The target was the FAD assembly factor SdhE from Candidatus Endolissoclinum faulkneri. Its site was a largely helical, polar surface with both acidic and basic side chains, and the binder was an antibody Fv. All structures and outcomes here were computed, and none was tested experimentally.

Target sequence: MTKALEARKKQLRYRSTHTGSKDTELILGQFANKHLESLGESDLDKYEHLLNIEHNLLYRLITNKKIPDKELDTSVLQMLRMLTLNCIK

Starting Fv: VH: EVKLHQSGAELVNPGASVKISCKAPGYTYTGFRMEWVKQRPGHGLEWIGEINTYDGFTNYNEKFKDKATFTADTSSNTAYMQLSSLTSDDSAVYYCAKRPRFYWGQGTTVTVSS VL: DIELTQSPSSMYASLGERVTITCKASQDTSNYMNWFQQKPGKSPKTLIYHANDLMDGVPSRFSGSGSGQDYSLIISSLEFEDMGIYYCLQKVNGIFTFGGGTKLELK

Computed backbone of the complex, before any changes:
């Protein structure tokens, strides 16, 4: 039971740091370190869905350079956008 | 509105196998989770399992682990479910549903003949 | 054991009536509770996801409430097109479980 949830979080942590883009990995890695362990399954669904997006498009979404469609406009995307803003470019 | 397209109805003999396809629209996704659901007349909905089409990772309901096998073709946004060793109990409508919001396919009726 | 009890199994209601359908989980679902409507001969349609988030295109008379183990689907004012069968769905520890369904018929 909890082994399935732990495995999911481990996989998502790995994916957060292995997207193929250094800029995206930096932001996602910071998010994973700060938040991933405390996310419930509904928020894990939202985060996983974002990770399934092509990495260039994902970067544009999390840096506010593209308006998300309704399926992607979630609390987790807002958390990622807030993390990006707080990192000061 | 997101619409999933499933393969057509199947009439098959006992002991045979059938493979149902489910195609999701979209070209911006590297993957998604697809759920598979069974509905028999007089029974409610039963969750069969899921596949993450990004990496092929599967999670089966224990009841169906020896009955169903999931595969996916990420390049065509298509998930597949193969049902093996069919019996009359497998006669049902089978649905796919795409997470996270559960967009449903139209259903595929499988009828296992005598 | 993971169980989901949906009640009632069937009901009659009049147009304009407030309708409440309940699902009780055997464990805390952390608001992972979805609600679907199914009309005869059709596939299910998602109404509510994650306990209280309304799907696009679903009339505002539908709402979801609850937390922990106890969840409800509410139709504030029943309309003719709301007849059908309603299902809840929970996810606990990676396992999805459907409720038994509620058949809603016009009185």

Numbering runs sequentially along each chain, with binder residues marked VH or VL. Each variant was compared with its parent, the best design up to that point.

VH Y54D was predicted to bind far more loosely than the starting design. The CDR-H2 tyrosine had rested against target R15, and without it the model found no reliable placement for the Fv. Aspartate could in principle pair with arginine, but its charge apparently could not substitute for a broad ring.

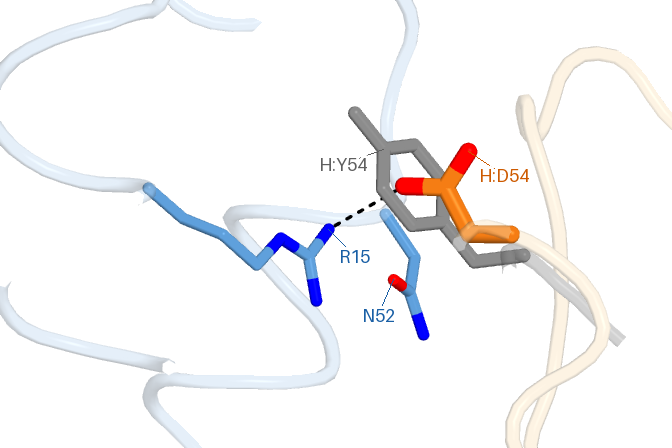
VH Y54D with target R15 and N52; in all close-ups the old side chain is gray, the new one orange and target residues blue. Each close-up shows one of several predicted models, with close polar atoms joined by dashes; only those that persist from model to model count as bonds in the text.

Engineered into the parent, VH Y29F greatly loosened predicted binding. This CDR-H1 tyrosine had lain against target H49 and I53, whereas the variant had no dependable binding mode. Only the hydroxyl was removed, and those packing contacts did not explain why it mattered so much.

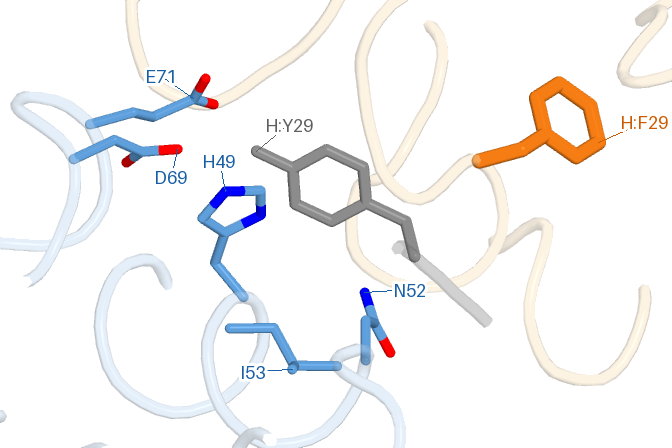
VH Y29F, overlaid on the parent's pose, with target H49, N52, I53, D69 and E71.

With VH D55N applied, binding was predicted to be roughly maintained. The CDR-H2 aspartate had hydrogen bonded to target Q11, while asparagine only grazed target R15. Neither that bond nor the negative charge seemed essential, but with no gain the parent was retained.

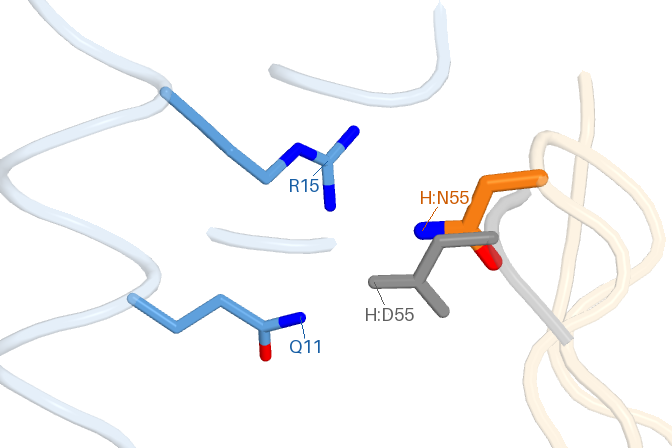
VH D55N with target Q11 and R15.

For VH Y29K + VH Y54W + VL K91S, computed binding was much weaker than the parent's. The replacements removed the ring on target H49 and I53, enlarged the ring on target R15, and took away CDR-L3 salt bridges to target E41 and D45. No trustworthy complex emerged, and the loss could not be assigned to any one change.

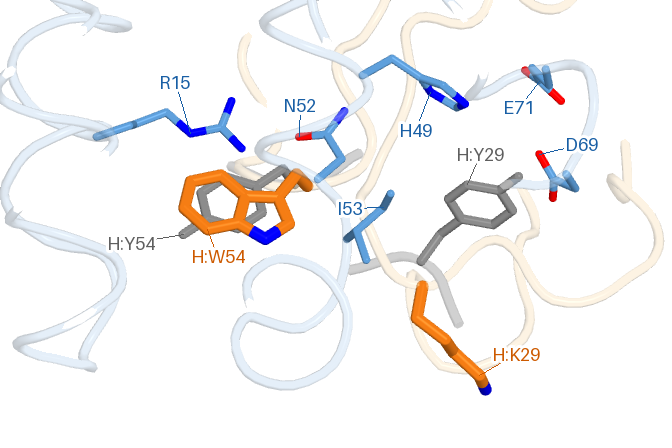
VH Y54W and VH Y29K, overlaid on the parent's pose, with target R15, H49, N52, I53, D69 and E71.

VL K91H appeared strongly unfavorable to predicted binding. The lysine had paired with target E41 and D45 despite the nearby positive charge of target R8, and the variant could not be placed with confidence. Histidine is shorter and mostly neutral, so it probably served those carboxylates poorly.

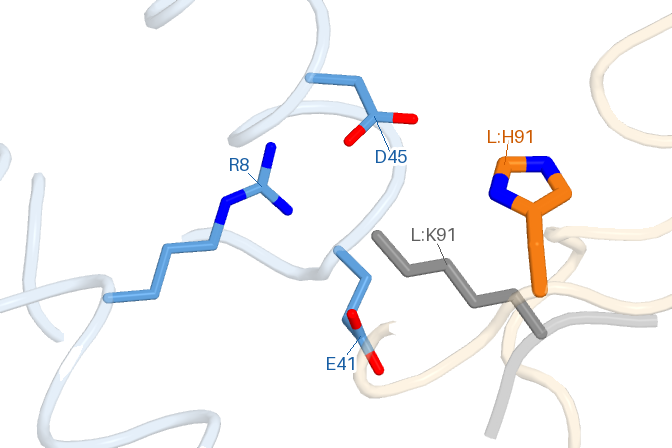
VL K91H, overlaid on the parent's pose, with target R8, E41 and D45.

With VL K91T, the modelled hold on the target loosened sharply. Threonine had neither the reach nor the charge to reproduce the lysine's salt bridges, and the binding mode became uncertain. Relieving any repulsion from target R8 apparently counted for less than pairing with the acids.

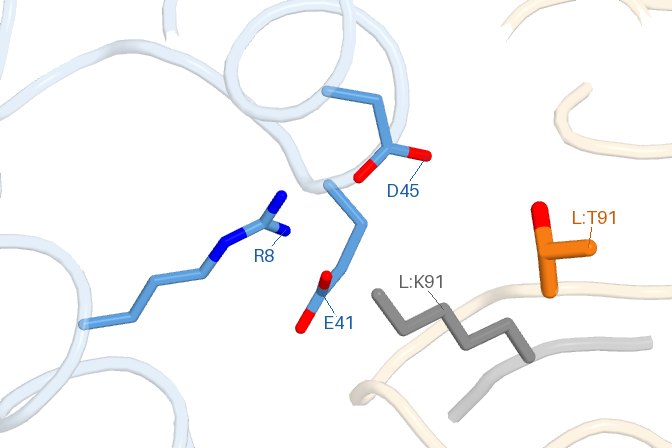
VL K91T with target R8, E41 and D45.

VH G31E + VH Y54W + VH P100R was predicted to bind far more loosely. In the parent, the CDR-H1 glycine's backbone had bonded to target N52, the tyrosine had met target R15, and the CDR-H3 proline had sat against target H49 and E71. Larger side chains at all three positions gave no credible complex. Crowding was a possible cause, though no replacement was tested alone.

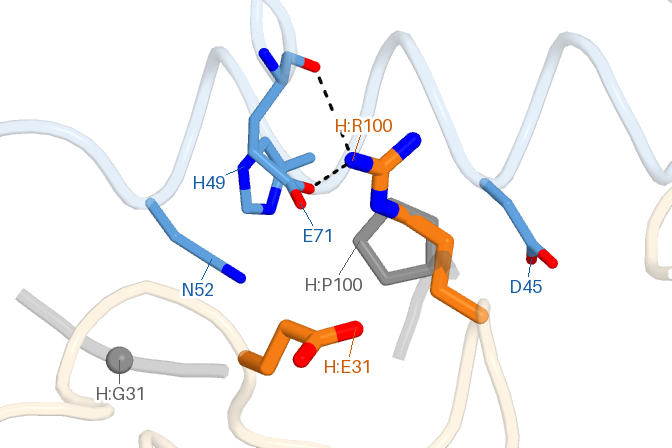
VH P100R and VH G31E with target D45, H49, N52 and E71.

Introducing VH T30V + VH F32N + VH D55S greatly weakened computed binding. The CDR-H1 threonine had packed against target N52 and bonded to its backbone, the phenylalanine had brushed the same residue, and the aspartate had bonded to target Q11. The variant lacked a reliable pose. Valine cannot make side-chain hydrogen bonds, which may have contributed, but its effect was not isolated.

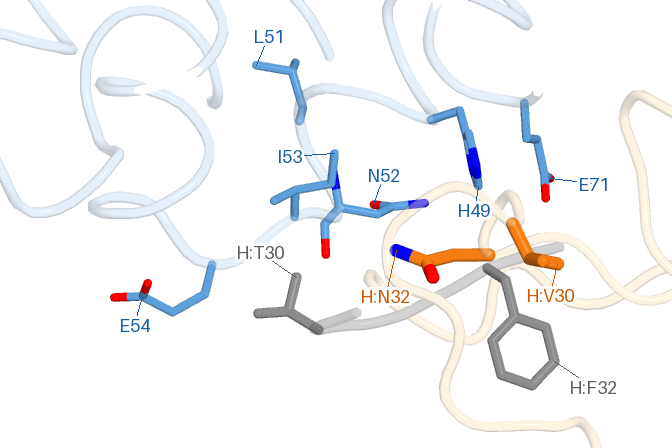
VH T30V and VH F32N, overlaid on the parent's pose, with target H49, L51, N52, I53, E54 and E71.

With VH F32Q, binding was expected to stay about the same. Both the old and new CDR-H1 side chains made only glancing contact with target N52, and elsewhere VL N93 came to rest on target T2. The position seemed peripheral to the interface, and the replacement was not kept.

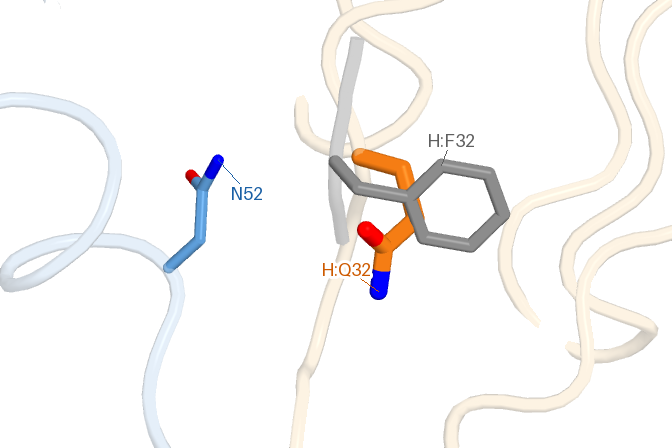
VH F32Q with target N52.

For VH R33W, predicted binding was on par with the parent's. The CDR-H1 arginine had formed a salt bridge with target E48 while lying near the like charge of target R8. Tryptophan still packed against target E48 and hydrogen bonded to it, without that repulsion. VL S30 and VL N93 gained contacts, while VH K98 lost its salt bridge to target E71 and VH R101 its bond to the backbone of target K70. These changes may have offset one another, and the parent stood.

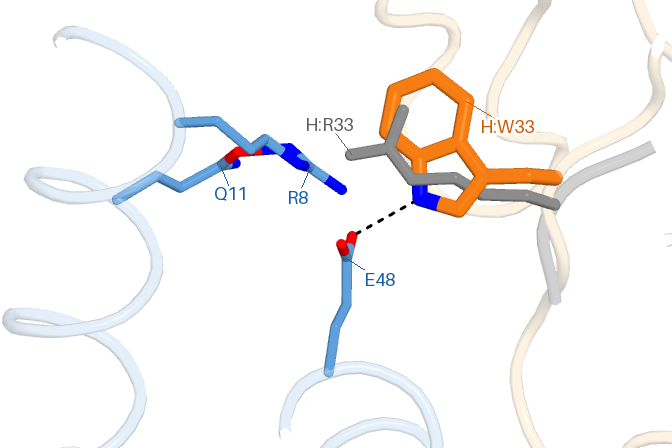
VH R33W with target R8, Q11 and E48.

VL K91R proved strongly favorable to predicted binding and became the parent. Arginine kept the packing and salt bridge with target E41 and remained near target R8, but gave up the bridge to target D45. Elsewhere, VH R33 packed against target R8, VH F57 met target A7 and the VL S30 backbone bonded to target S42, while VH R101 lost its bond to target K70. Alongside the histidine and threonine results, this suggested a need for a long cation. The advantage over lysine was not explained locally and may have reflected better seating of the whole Fv.

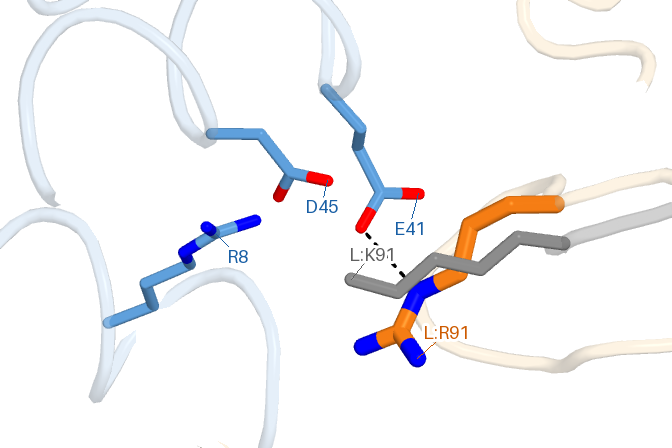
VL K91R with target R8, E41 and D45.

With VH N52S, the modelled hold on the target loosened. In the new parent this CDR-H2 asparagine had hydrogen bonded to target Q11, whereas serine made no consistent contact. It was probably too short to reach.

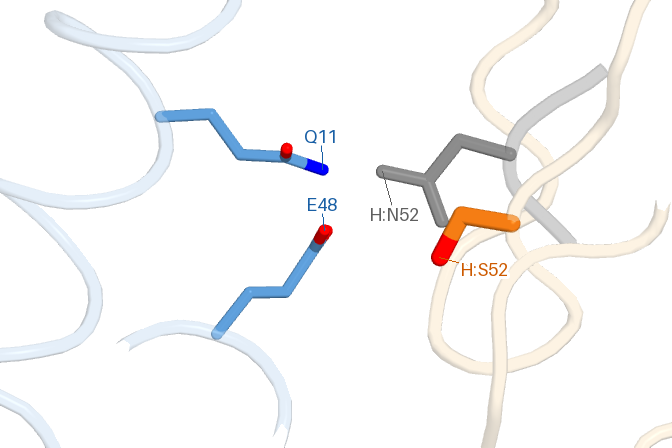
VH N52S with target Q11 and E48.

VH Y29F + VH R33H + VH D55G was predicted to bind much more weakly. The tyrosine had packed against target H49, N52 and I53, the arginine had engaged target R8 and E48, and the aspartate had bonded to target Q11. The model could not settle on a complex. VH Y29F alone had been very damaging in the starting design and might have sufficed here, leaving the other two replacements unresolved.

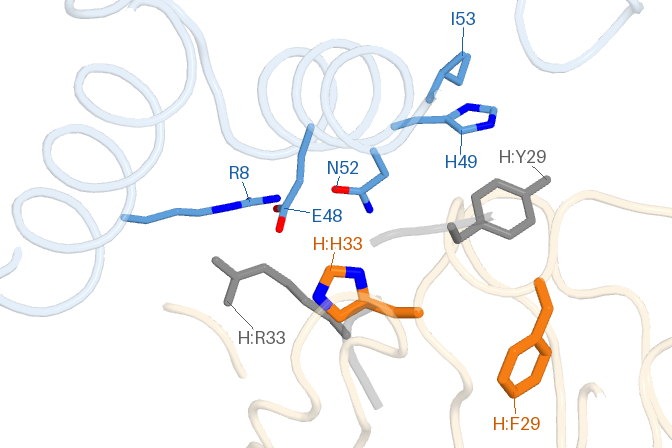
VH R33H and VH Y29F with target R8, E48, H49, N52 and I53.

Engineered into the parent, VH P100Y tightened predicted binding and was carried forward. The CDR-H3 proline had touched target D45 and H49, and tyrosine kept those contacts while extending to target K46. The larger ring probably covered more of this helix, with a hydroxyl suited to its polar surroundings.

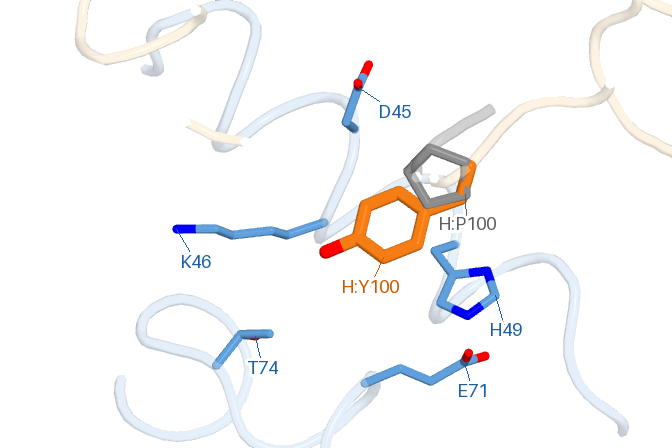
VH P100Y with target D45, K46, H49, E71 and T74.

With VH T30N + VL V92H + VL I95V applied, computed binding was enhanced, and all three passed into the parent. The threonine had bonded to target R15 and N52. Asparagine instead bonded to the backbone of target L51, packed against target N52 and made a backbone-to-backbone bond with it. In CDR-L3, VL 92 only skimmed target E41 and VL 95 had no lasting contact, before or after. VL D56 gained a salt bridge to target K70, while VL S30 lost its bond to target S42. The new CDR-H1 bonds were a plausible source of the gain, but no variant isolated them.

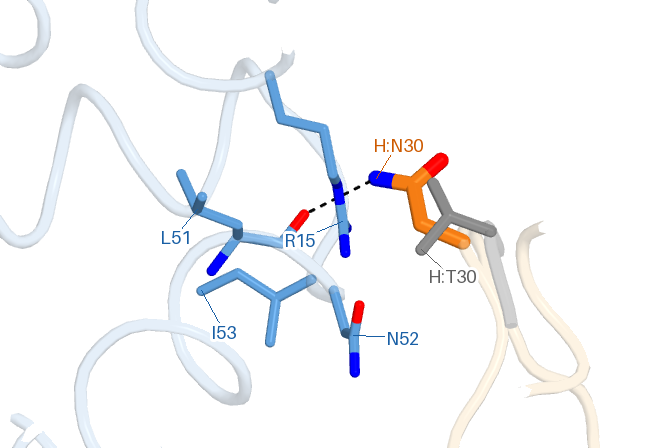
VH T30N with target R15, L51, N52 and I53.

For VH R101P, predicted binding was far weaker than the parent's. Proline still touched target E71 but could not keep the CDR-H3 arginine's salt bridge to it. VH Y100 also lost contact with target E71, VH N30 lost its bond to target L51, and VH Y29 shifted from target E54 toward H49 and N52. VH R99 gained packing on target D45. The missing charge and a more constrained backbone probably both disturbed the fit.

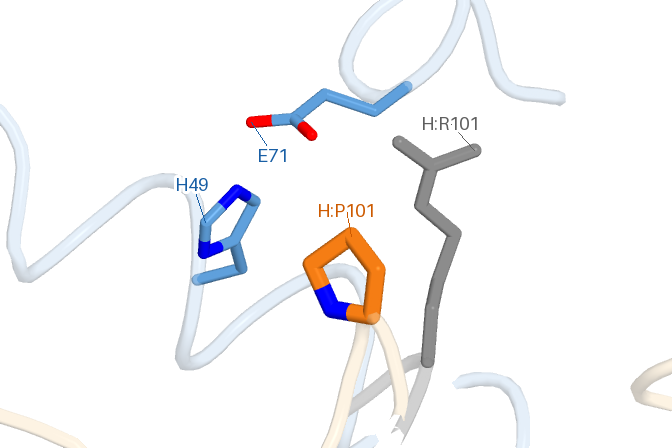
VH R101P with target H49 and E71.

The best design was therefore VH T30N + VH P100Y + VL K91R + VL V92H + VL I95V. It had a confidently modelled interface and was predicted to bind far better than the starting Fv.

Final Fv: VH: EVKLHQSGAELVNPGASVKISCKAPGYTYNGFRMEWVKQRPGHGLEWIGEINTYDGFTNYNEKFKDKATFTADTSSNTAYMQLSSLTSDDSAVYYCAKRYRFYWGQGTTVTVSS VL: DIELTQSPSSMYASLGERVTITCKASQDTSNYMNWFQQKPGKSPKTLIYHANDLMDGVPSRFSGSGSGQDYSLIISSLEFEDMGIYYCLQRHNGVFTFGGGTKLELK

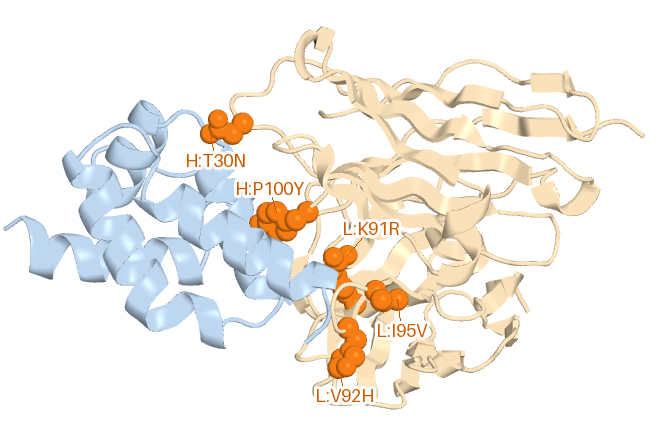
The final complex, with the target pale blue, the binder pale orange and side chains that differ from the start as orange spheres.

For this target, the predictions favored long, positive side chains facing the acidic residues: arginine at VL 91 for target E41 and at VH 101 for target E71, with the untested VH R99 pairing with target D45. They also favored tyrosines at VH 29 by target I53, VH 54 on target R15 and VH 100 across target D45 and H49. Asparagine at VH 52 suited target Q11, and asparagine at VH 30 fitted the backbone around target L51 and N52, although its support came from a combined variant.

There was latitude for glutamine at VH 32, tryptophan at VH 33 and asparagine at VH 55, all in the starting design. The predictions argued against short or neutral residues at VL 91, phenylalanine at VH 29, aspartate at VH 54, serine at VH 52 and proline at VH 101.